# A nanobody against a Streptomyces response regulator

The surface we are looking at belongs to a response regulator transcription factor from Streptomyces. It combines a helical patch of charged and greasy side chains with neighboring loops, one of which carries an arginine and a tryptophan side by side.

Here is the target: MRRTGELTPAERDVLCLLGAGLSNAEIADQLYLSAGTVKAHISRILTRTGCATRVQAAVLAHEAGLLTNRWALP

And here is the starting nanobody: QVQLVETGGGLVQAGGSLRLSCAASGRTYDYPVMAWFRQAPGTEREFVALILRRGVTEYADSVKGRFVISRDNDKNMAYLQMNSLKSEDTAIYYCGAASLSSVGYDPRPSDYAYWGQGTQVTVSS

Predicted complex (target, then binder):
């Protein structure tokens, strides 16, 4: 069972944008973070949600309804 | 984990200007959205303006063209330049901080995780 409620606000923001199809560079730009910070957040997201891959995390974001965020739309 | 402190409020004549400041400290990286809300006695806290860390801004219709929000990311500061002030702008002004994903199209106070103590702005006629 995968859970998004245990994510920090920054991790949730990253997961939302990842699920919207943004690259790490695009996520970094949207959040005004370094690429290294984004990579670290993704690693923690995978661990905390039990996802093995970025694709699984993107599916989780869809299942959790995170893609309704206005800032994740093109 | 984030502390916000507003300054710059005061008494000003109608038609005048004030500049509010909001100093943020703590885990500010987690909260890229900074906003100003205001509350007059007997009313709910209402949205004034927001600014994203990357510089995107949004304003309430009632303040467009009169107020300008800005920020200095290196100093963790947000500013609200208020021009052409009216008596209906009288309120306590609050600085709020939020994550990107918590803020929707309809700005609500409940979207913001941290608030300052507020600063009073009084516009006399």
């Amino acid at each position: 069972m995968r859970r998004t409620g245990e994510l920090t606000p920054a991790e949730r923001d990253v997961l939302c944008l990842l699920g919207a199809g943004l690259s790490n560079a695009e996520i970094a730009d949207q959040l005004y973070l370094s690429a290294g910070t984004v990579k670290a957040h993704i690693s923690r997201i995978l661990t905390r949600t039990g996802c093995a891959t970025r694709v699984q995390a993107a599916v989780l974001a869809h299942e959790a309804g995170l893609l309704t965020n206005r800032w994740a739309l093109p | 984990q984030v502390q916000l402190v507003e300054t710059g409020g005061g008494l000003v004549q109608a038609g005048g200007s004030l500049r509010l400041s909001c100093a943020a400290s703590g885990r500010t990286y987690d909260y890229p959205v900074m906003a100003w809300f205001r509350q007059a006695p007997g009313t709910e806290r209402e949205f004034v303006a927001l600014i994203l860390r990357r510089g995107v801004t949004e304003y309430a219709d009632s303040v467009k063209g009169r107020f300008v929000i800005s920020r200095d990311n290196d100093k963790n500061m947000a500013y609200l330049q208020m021009n052409s002030l009216k008596s209906e702008d009288t309120a306590i002004y609050y600085c709020g901080a939020a994550s990107l994903s918590s803020v929707g199209y309809d700005p609500r106070p409940s979207d913001y995780a941290y608030w300052g103590q507020g600063t009073q702005v009084t516009v006399s006629s």

Every structure and binding effect we discuss comes from computation, with nothing measured. Numbering runs sequentially along each chain, without an antibody scheme. Substitutions are always in the binder, and each candidate is compared with the parent sequence, the best design so far.

## CDR1 and CDR2 at the helical patch

We begin with R53F/Y105F. In CDR2, R53 hydrogen-bonds to the backbone of target L31 and rests against target Y32, while Y105 in CDR3 leans on target R70. The pair is predicted to diminish binding, and no reliable pose emerges. Both substitutions remove polar groups, but we cannot apportion the blame.

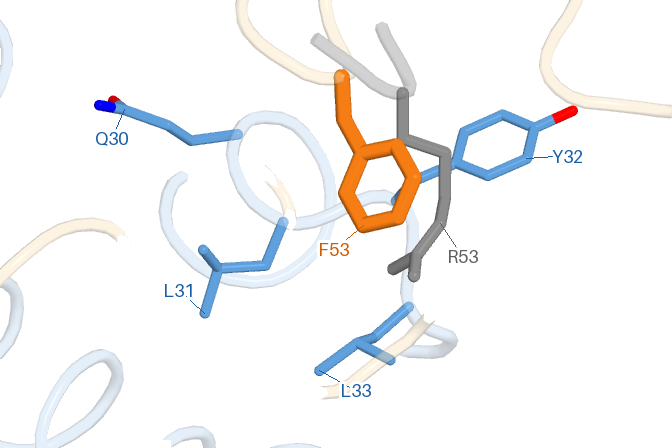
R53F beside target Q30, L31, Y32 and L33, with the old side chain gray, the new one orange and the target blue, as in every close-up. Dashes in these pictures mark polar contacts in a single prediction; some don't hold up in repeat predictions, and the text doesn't count them.

Next, Y31F changes the CDR1 tyrosine lying against target P9. This candidate scores below the parent sequence, and its placement is uncertain. Only a hydroxyl is gone, so that group may matter, though the contacts do not show how.

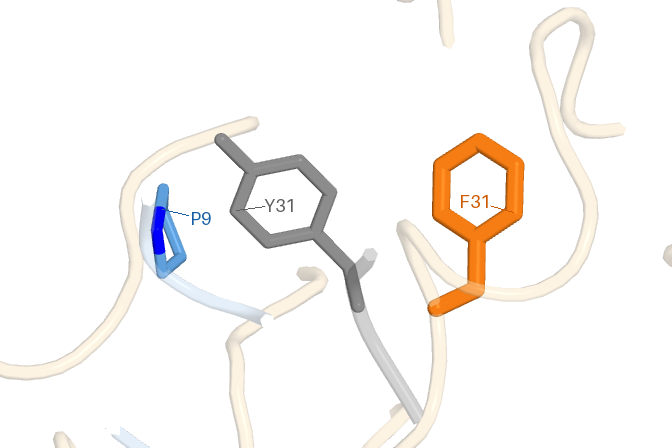
Y31F near target P9, laid onto the earlier pose.

D30E/Y31S alters the same tyrosine along with binder D30, which grazes target P9 and A10. Predicted binding diminishes, again without a trustworthy pose. Losing an aromatic ring against proline could be costly, but so could lengthening the acid.

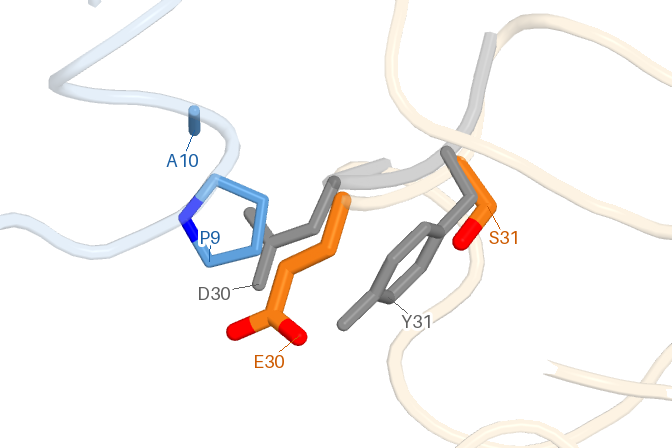
D30E/Y31S near target P9 and A10, laid onto the earlier pose.

Now take R53P/R54K. The first arginine meets target L31 and Y32, and the second hydrogen-bonds to target Q30. Together the substitutions are predicted to boost binding, giving us a new parent sequence. P53 nestles against target L31, and K54 lies along target D29 and Q30, forming a salt bridge with D29. Elsewhere, binder D30 gains a hydrogen bond to the target A10 backbone, and framework D74 gains one to target Y32. Proline may stiffen CDR2 favorably, although neither substitution is tested alone.

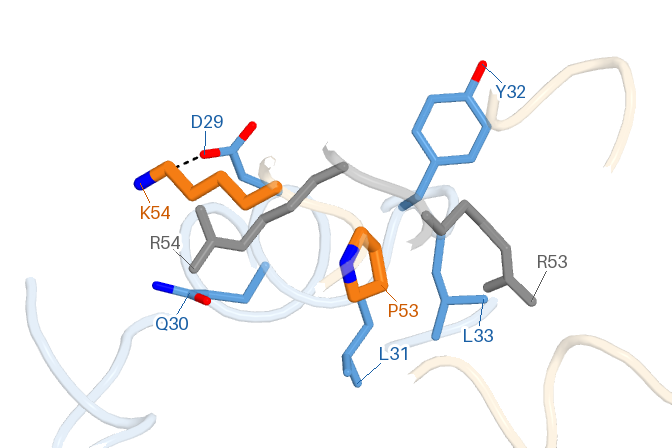
R53P/R54K with target D29, Q30, L31, Y32 and L33.

## Around target D13, L31 and R70

In CDR3, S99L/P107E replaces a serine that brushes target P9 and D13, and a proline with no lasting target contact. The candidate scores below the parent sequence. L99 does press against both residues, and E107 forms a salt bridge with target R70, but binder D30 loses its backbone partner. Added contacts need not pay, perhaps because they disturb existing ones.

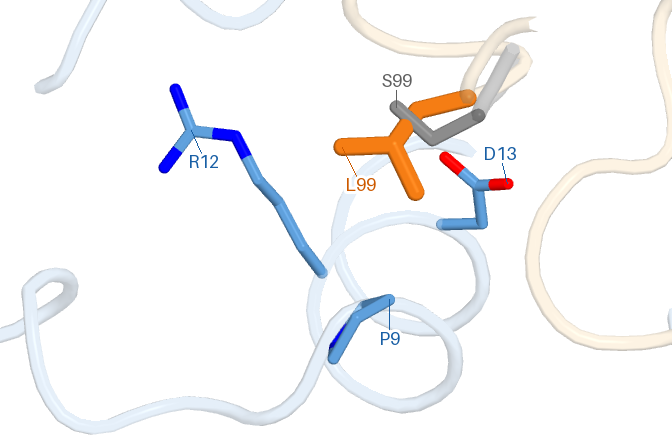
S99L with target P9, R12 and D13.

Consider P32S/Y105Q, where binder P32 skims target D13 and L31, and Y105 rests on target N69 and R70. This is predicted to diminish binding. S32 stays peripheral, while Q105 hardly reaches R70. Giving up a broad ring against the arginine is one plausible cost, and a looser CDR1 is another.

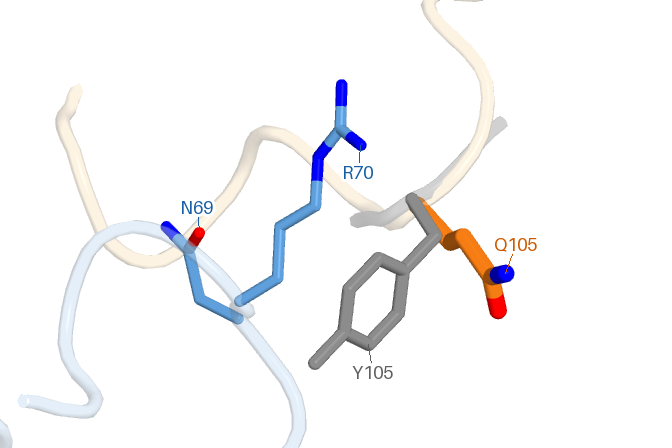
Y105Q with target N69 and R70.

P53Y exchanges the proline sitting on target L31 for tyrosine. It scores far below the parent sequence, with no dependable pose. The ring may be too bulky here, or the loop may need proline's constraint.

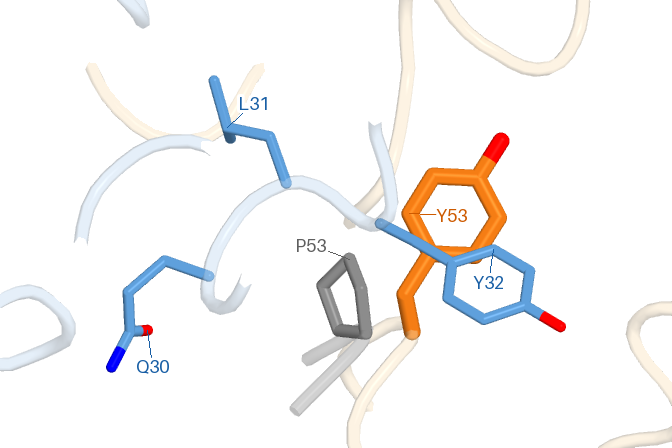
P53Y with target Q30, L31 and Y32.

E58K reverses the charge of a CDR2 residue that forms a salt bridge with target R70. The reversal is predicted to boost binding, and we carry it forward. K58 has no persistent target contact at this stage, while binder Y105 picks up target W71 and binder L100 lets go of it. The salt bridge is evidently dispensable, and the gain may come from this repacking.

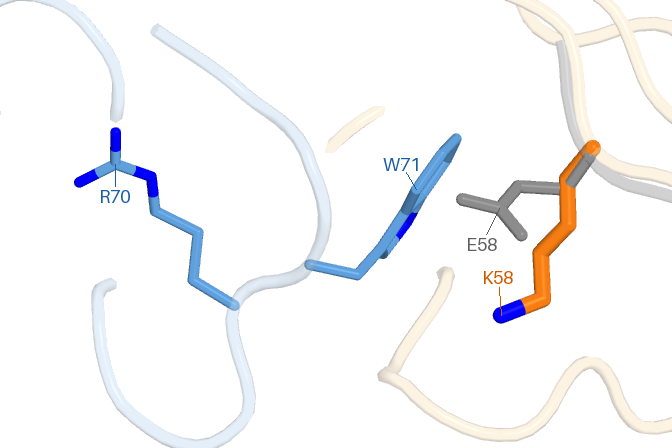
E58K with target R70 and W71.

With P32Q, we return to the binder proline that now only grazes target D13. Predicted binding diminishes sharply, and the complex cannot be placed with confidence. So faint a contact suggests that proline's job is shaping CDR1.

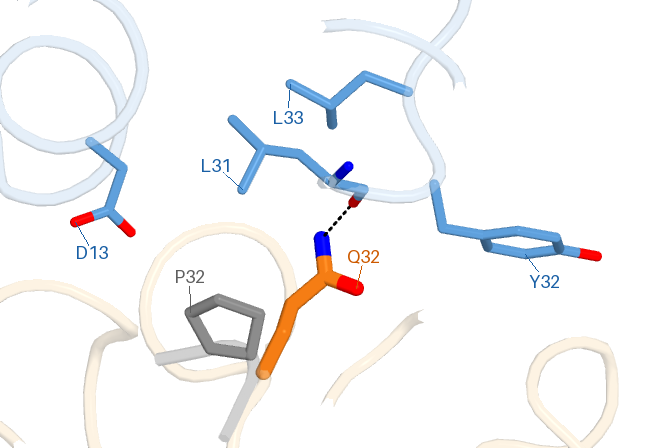
P32Q with target D13, L31, Y32 and L33.

## The target's W71 loop and the helical rim

G104S adds a small side chain where CDR3 brushes target N69 and W71. The candidate scores about level with the parent sequence, which we keep. Serine makes the same light contacts, apparently fitting without contributing.

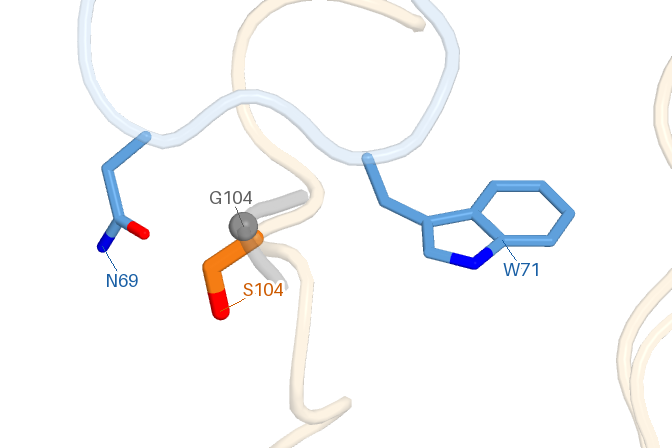
G104S with target N69 and W71.

K54T/V103Y changes the lysine paired with target D29 and a CDR3 valine that skims target N69 and W71. It scores far below the parent sequence and yields no credible pose. Threonine cannot form the salt bridge, and tyrosine may crowd the loop. Either could be responsible.

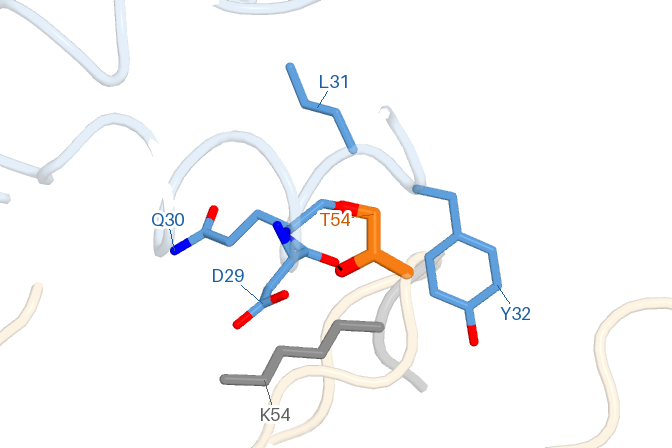
K54T with target D29, Q30, L31 and Y32.

In D30S/K54R, binder D30 starts out against target P9 and bonded to the A10 backbone, with K54 again at target D29 and Q30. The pair is predicted to diminish binding. R54 preserves the lysine's contacts, salt bridge included, whereas S30 loses the hydrogen bond and makes only glancing contact. That points toward position 30 without proving it.

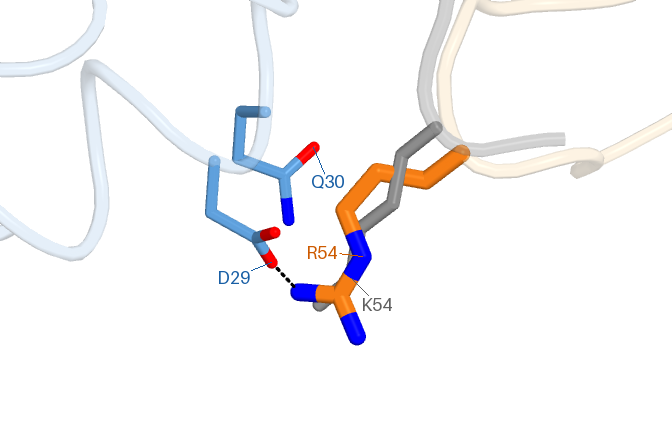
K54R with target D29 and Q30.

L52S/V103I approaches target W71 from two loops: L52 in CDR2 lies against it, and V103 just brushes it. This candidate scores above the parent sequence and takes its place. S52 still touches the tryptophan, while I103 now packs against it and forms a backbone-to-backbone hydrogen bond with it. Shrinking one side chain while enlarging the other may seat the indole better, though the credit belongs to the pair.

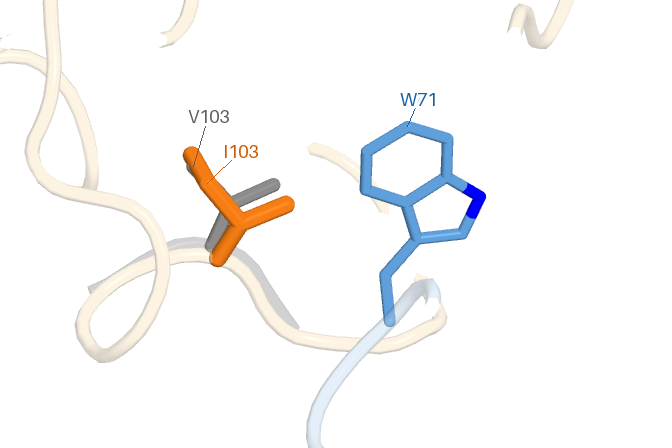
V103I with target W71.

I103M/Y105P alters that isoleucine and the tyrosine spanning target N69, R70 and W71, whose backbone also bonds to N69. Binding is predicted to diminish. M103 still touches W71, but its backbone bond shifts to N69, and P105 loses steady contact altogether. Proline has neither an aromatic face nor a backbone NH, which may explain the loss.

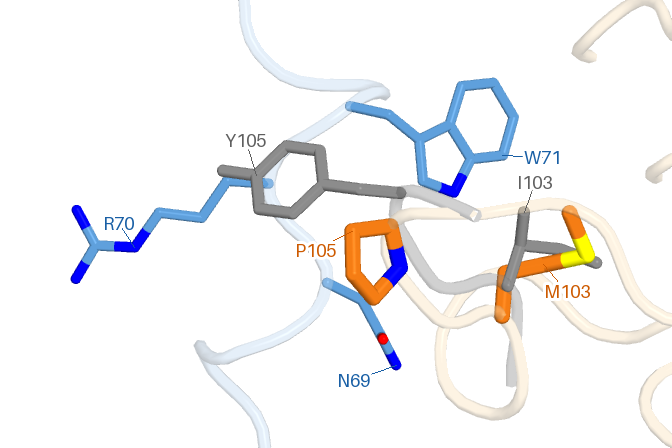
I103M/Y105P with target N69, R70 and W71.

D30N neutralizes the binder aspartate at target P9 and A10. It scores below the parent sequence. Asparagine keeps both contacts, yet binder Y29 leaves target L33 and binder Y105 loses its bond to target N69. The negative charge may suit the start of this target helix, where backbone NH groups are typically exposed.

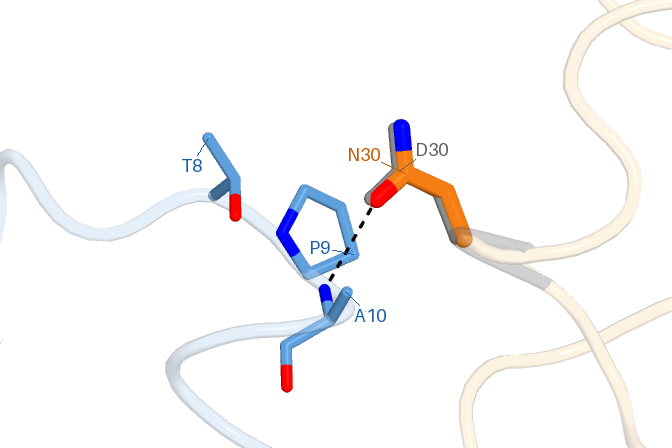
D30N with target T8, P9 and A10.

S52M puts a long side chain in place of the serine touching target W71. The substitution is predicted to diminish binding. M52 meets target A72 instead, and binder I103 loses its packing on W71, as though the added bulk displaces the tryptophan.

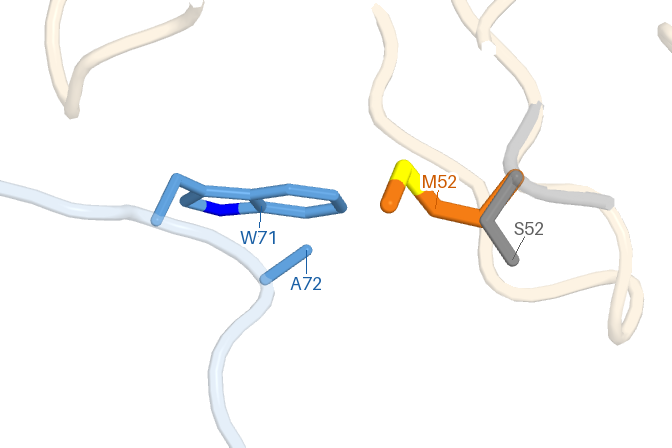
S52M with target W71 and A72.

S52L/P107I restores leucine at that same W71 contact and replaces a proline that has no steady partner. The result scores below the parent sequence. Like methionine, L52 shifts to target A72, and binder Y105 again loses its N69 bond, while I107 finds no lasting contact. This fits a preference for a small residue at 52 alongside I103, though I107 could contribute.

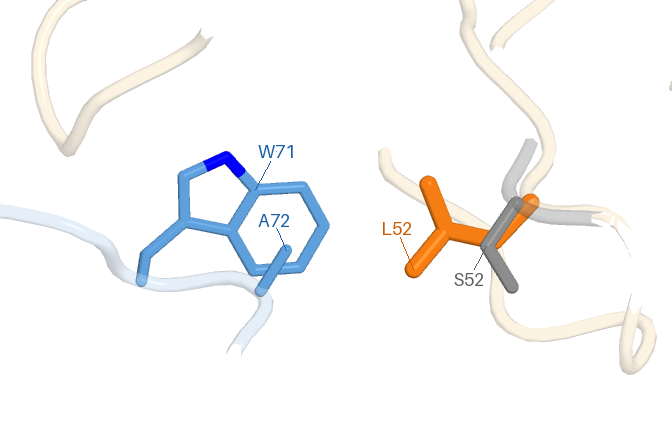
S52L with target W71 and A72.

P53E/I103V changes the binder's contacts with target L31 and W71, respectively. Predicted binding diminishes greatly, and no convincing pose remains. Valine served in earlier parent sequences, so suspicion falls on a charge replacing proline beside leucine, but the two effects are not separated.

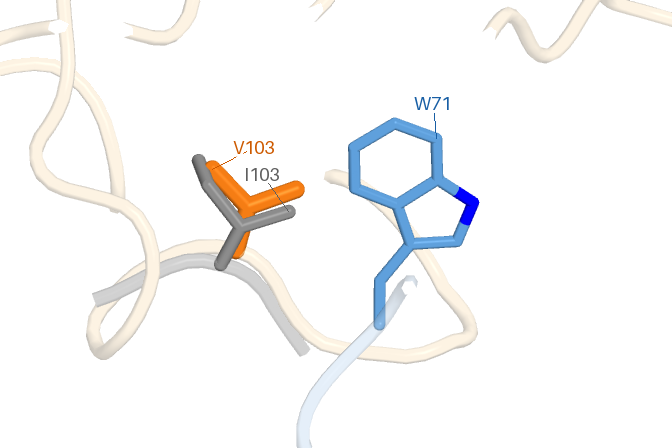
I103V near target W71, laid onto the earlier pose.

D30E/G104D lengthens the acid at target P9 and A10, and adds another where glycine grazes target N69, R70 and W71. It scores below the parent sequence. E30 keeps P9 but loses the A10 hydrogen bond, and D104 forms no salt bridge with R70. Glutamate may simply be too long for that backbone bond.

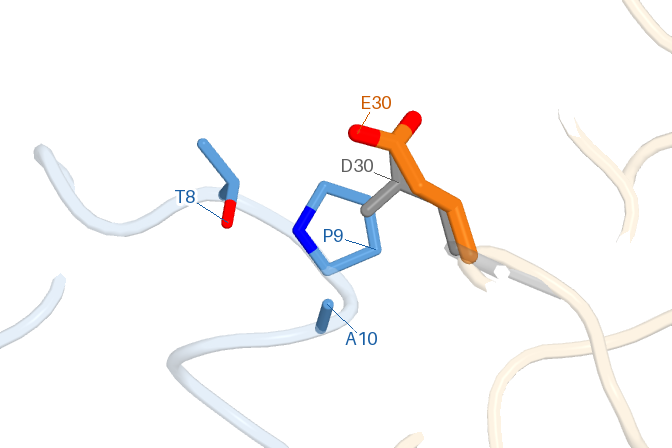
D30E with target T8, P9 and A10.

## What this surface wants

The best design carries L52S/R53P/R54K/E58K/V103I. It scores far above the starting nanobody, with a confidently modelled interface.

Its sequence is: QVQLVETGGGLVQAGGSLRLSCAASGRTYDYPVMAWFRQAPGTEREFVALISPKGVTKYADSVKGRFVISRDNDKNMAYLQMNSLKSEDTAIYYCGAASLSSIGYDPRPSDYAYWGQGTQVTVSS

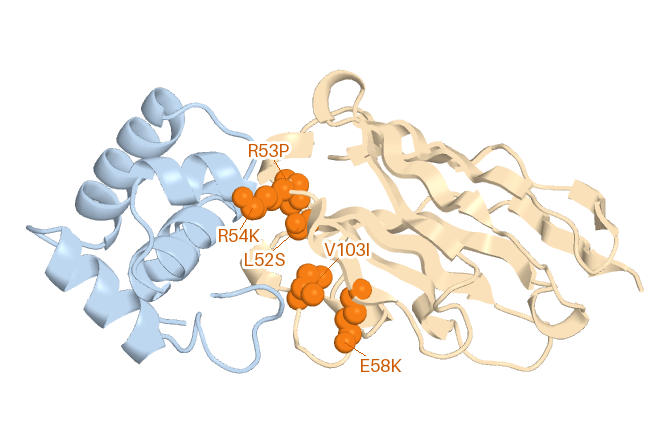
The final complex, with the target pale blue, the binder pale orange and side chains that differ from the start as orange spheres.

At target W71, the predictions favor a fitted pocket: a small serine at binder position 52, isoleucine at 103 and an aromatic Y105 reaching across the target loop. Binder L50, V56 and, in this final model, K58 complete the enclosure.

On the helices, they favor binder D30 and Y31 at target P9, a compact P53 on target L31, and a positive side chain at 54 for target D29. Binder L100 and S101, never varied, hydrogen-bond to target D13, with the leucine also covering target L17 and L31.

The predictions argue against bulk at binder positions 52 and 53, against replacing P32 or Y105, and against changing the length or charge of D30. They also give little reason to chase a salt bridge with target R70, since how the loops fit together appears to matter more.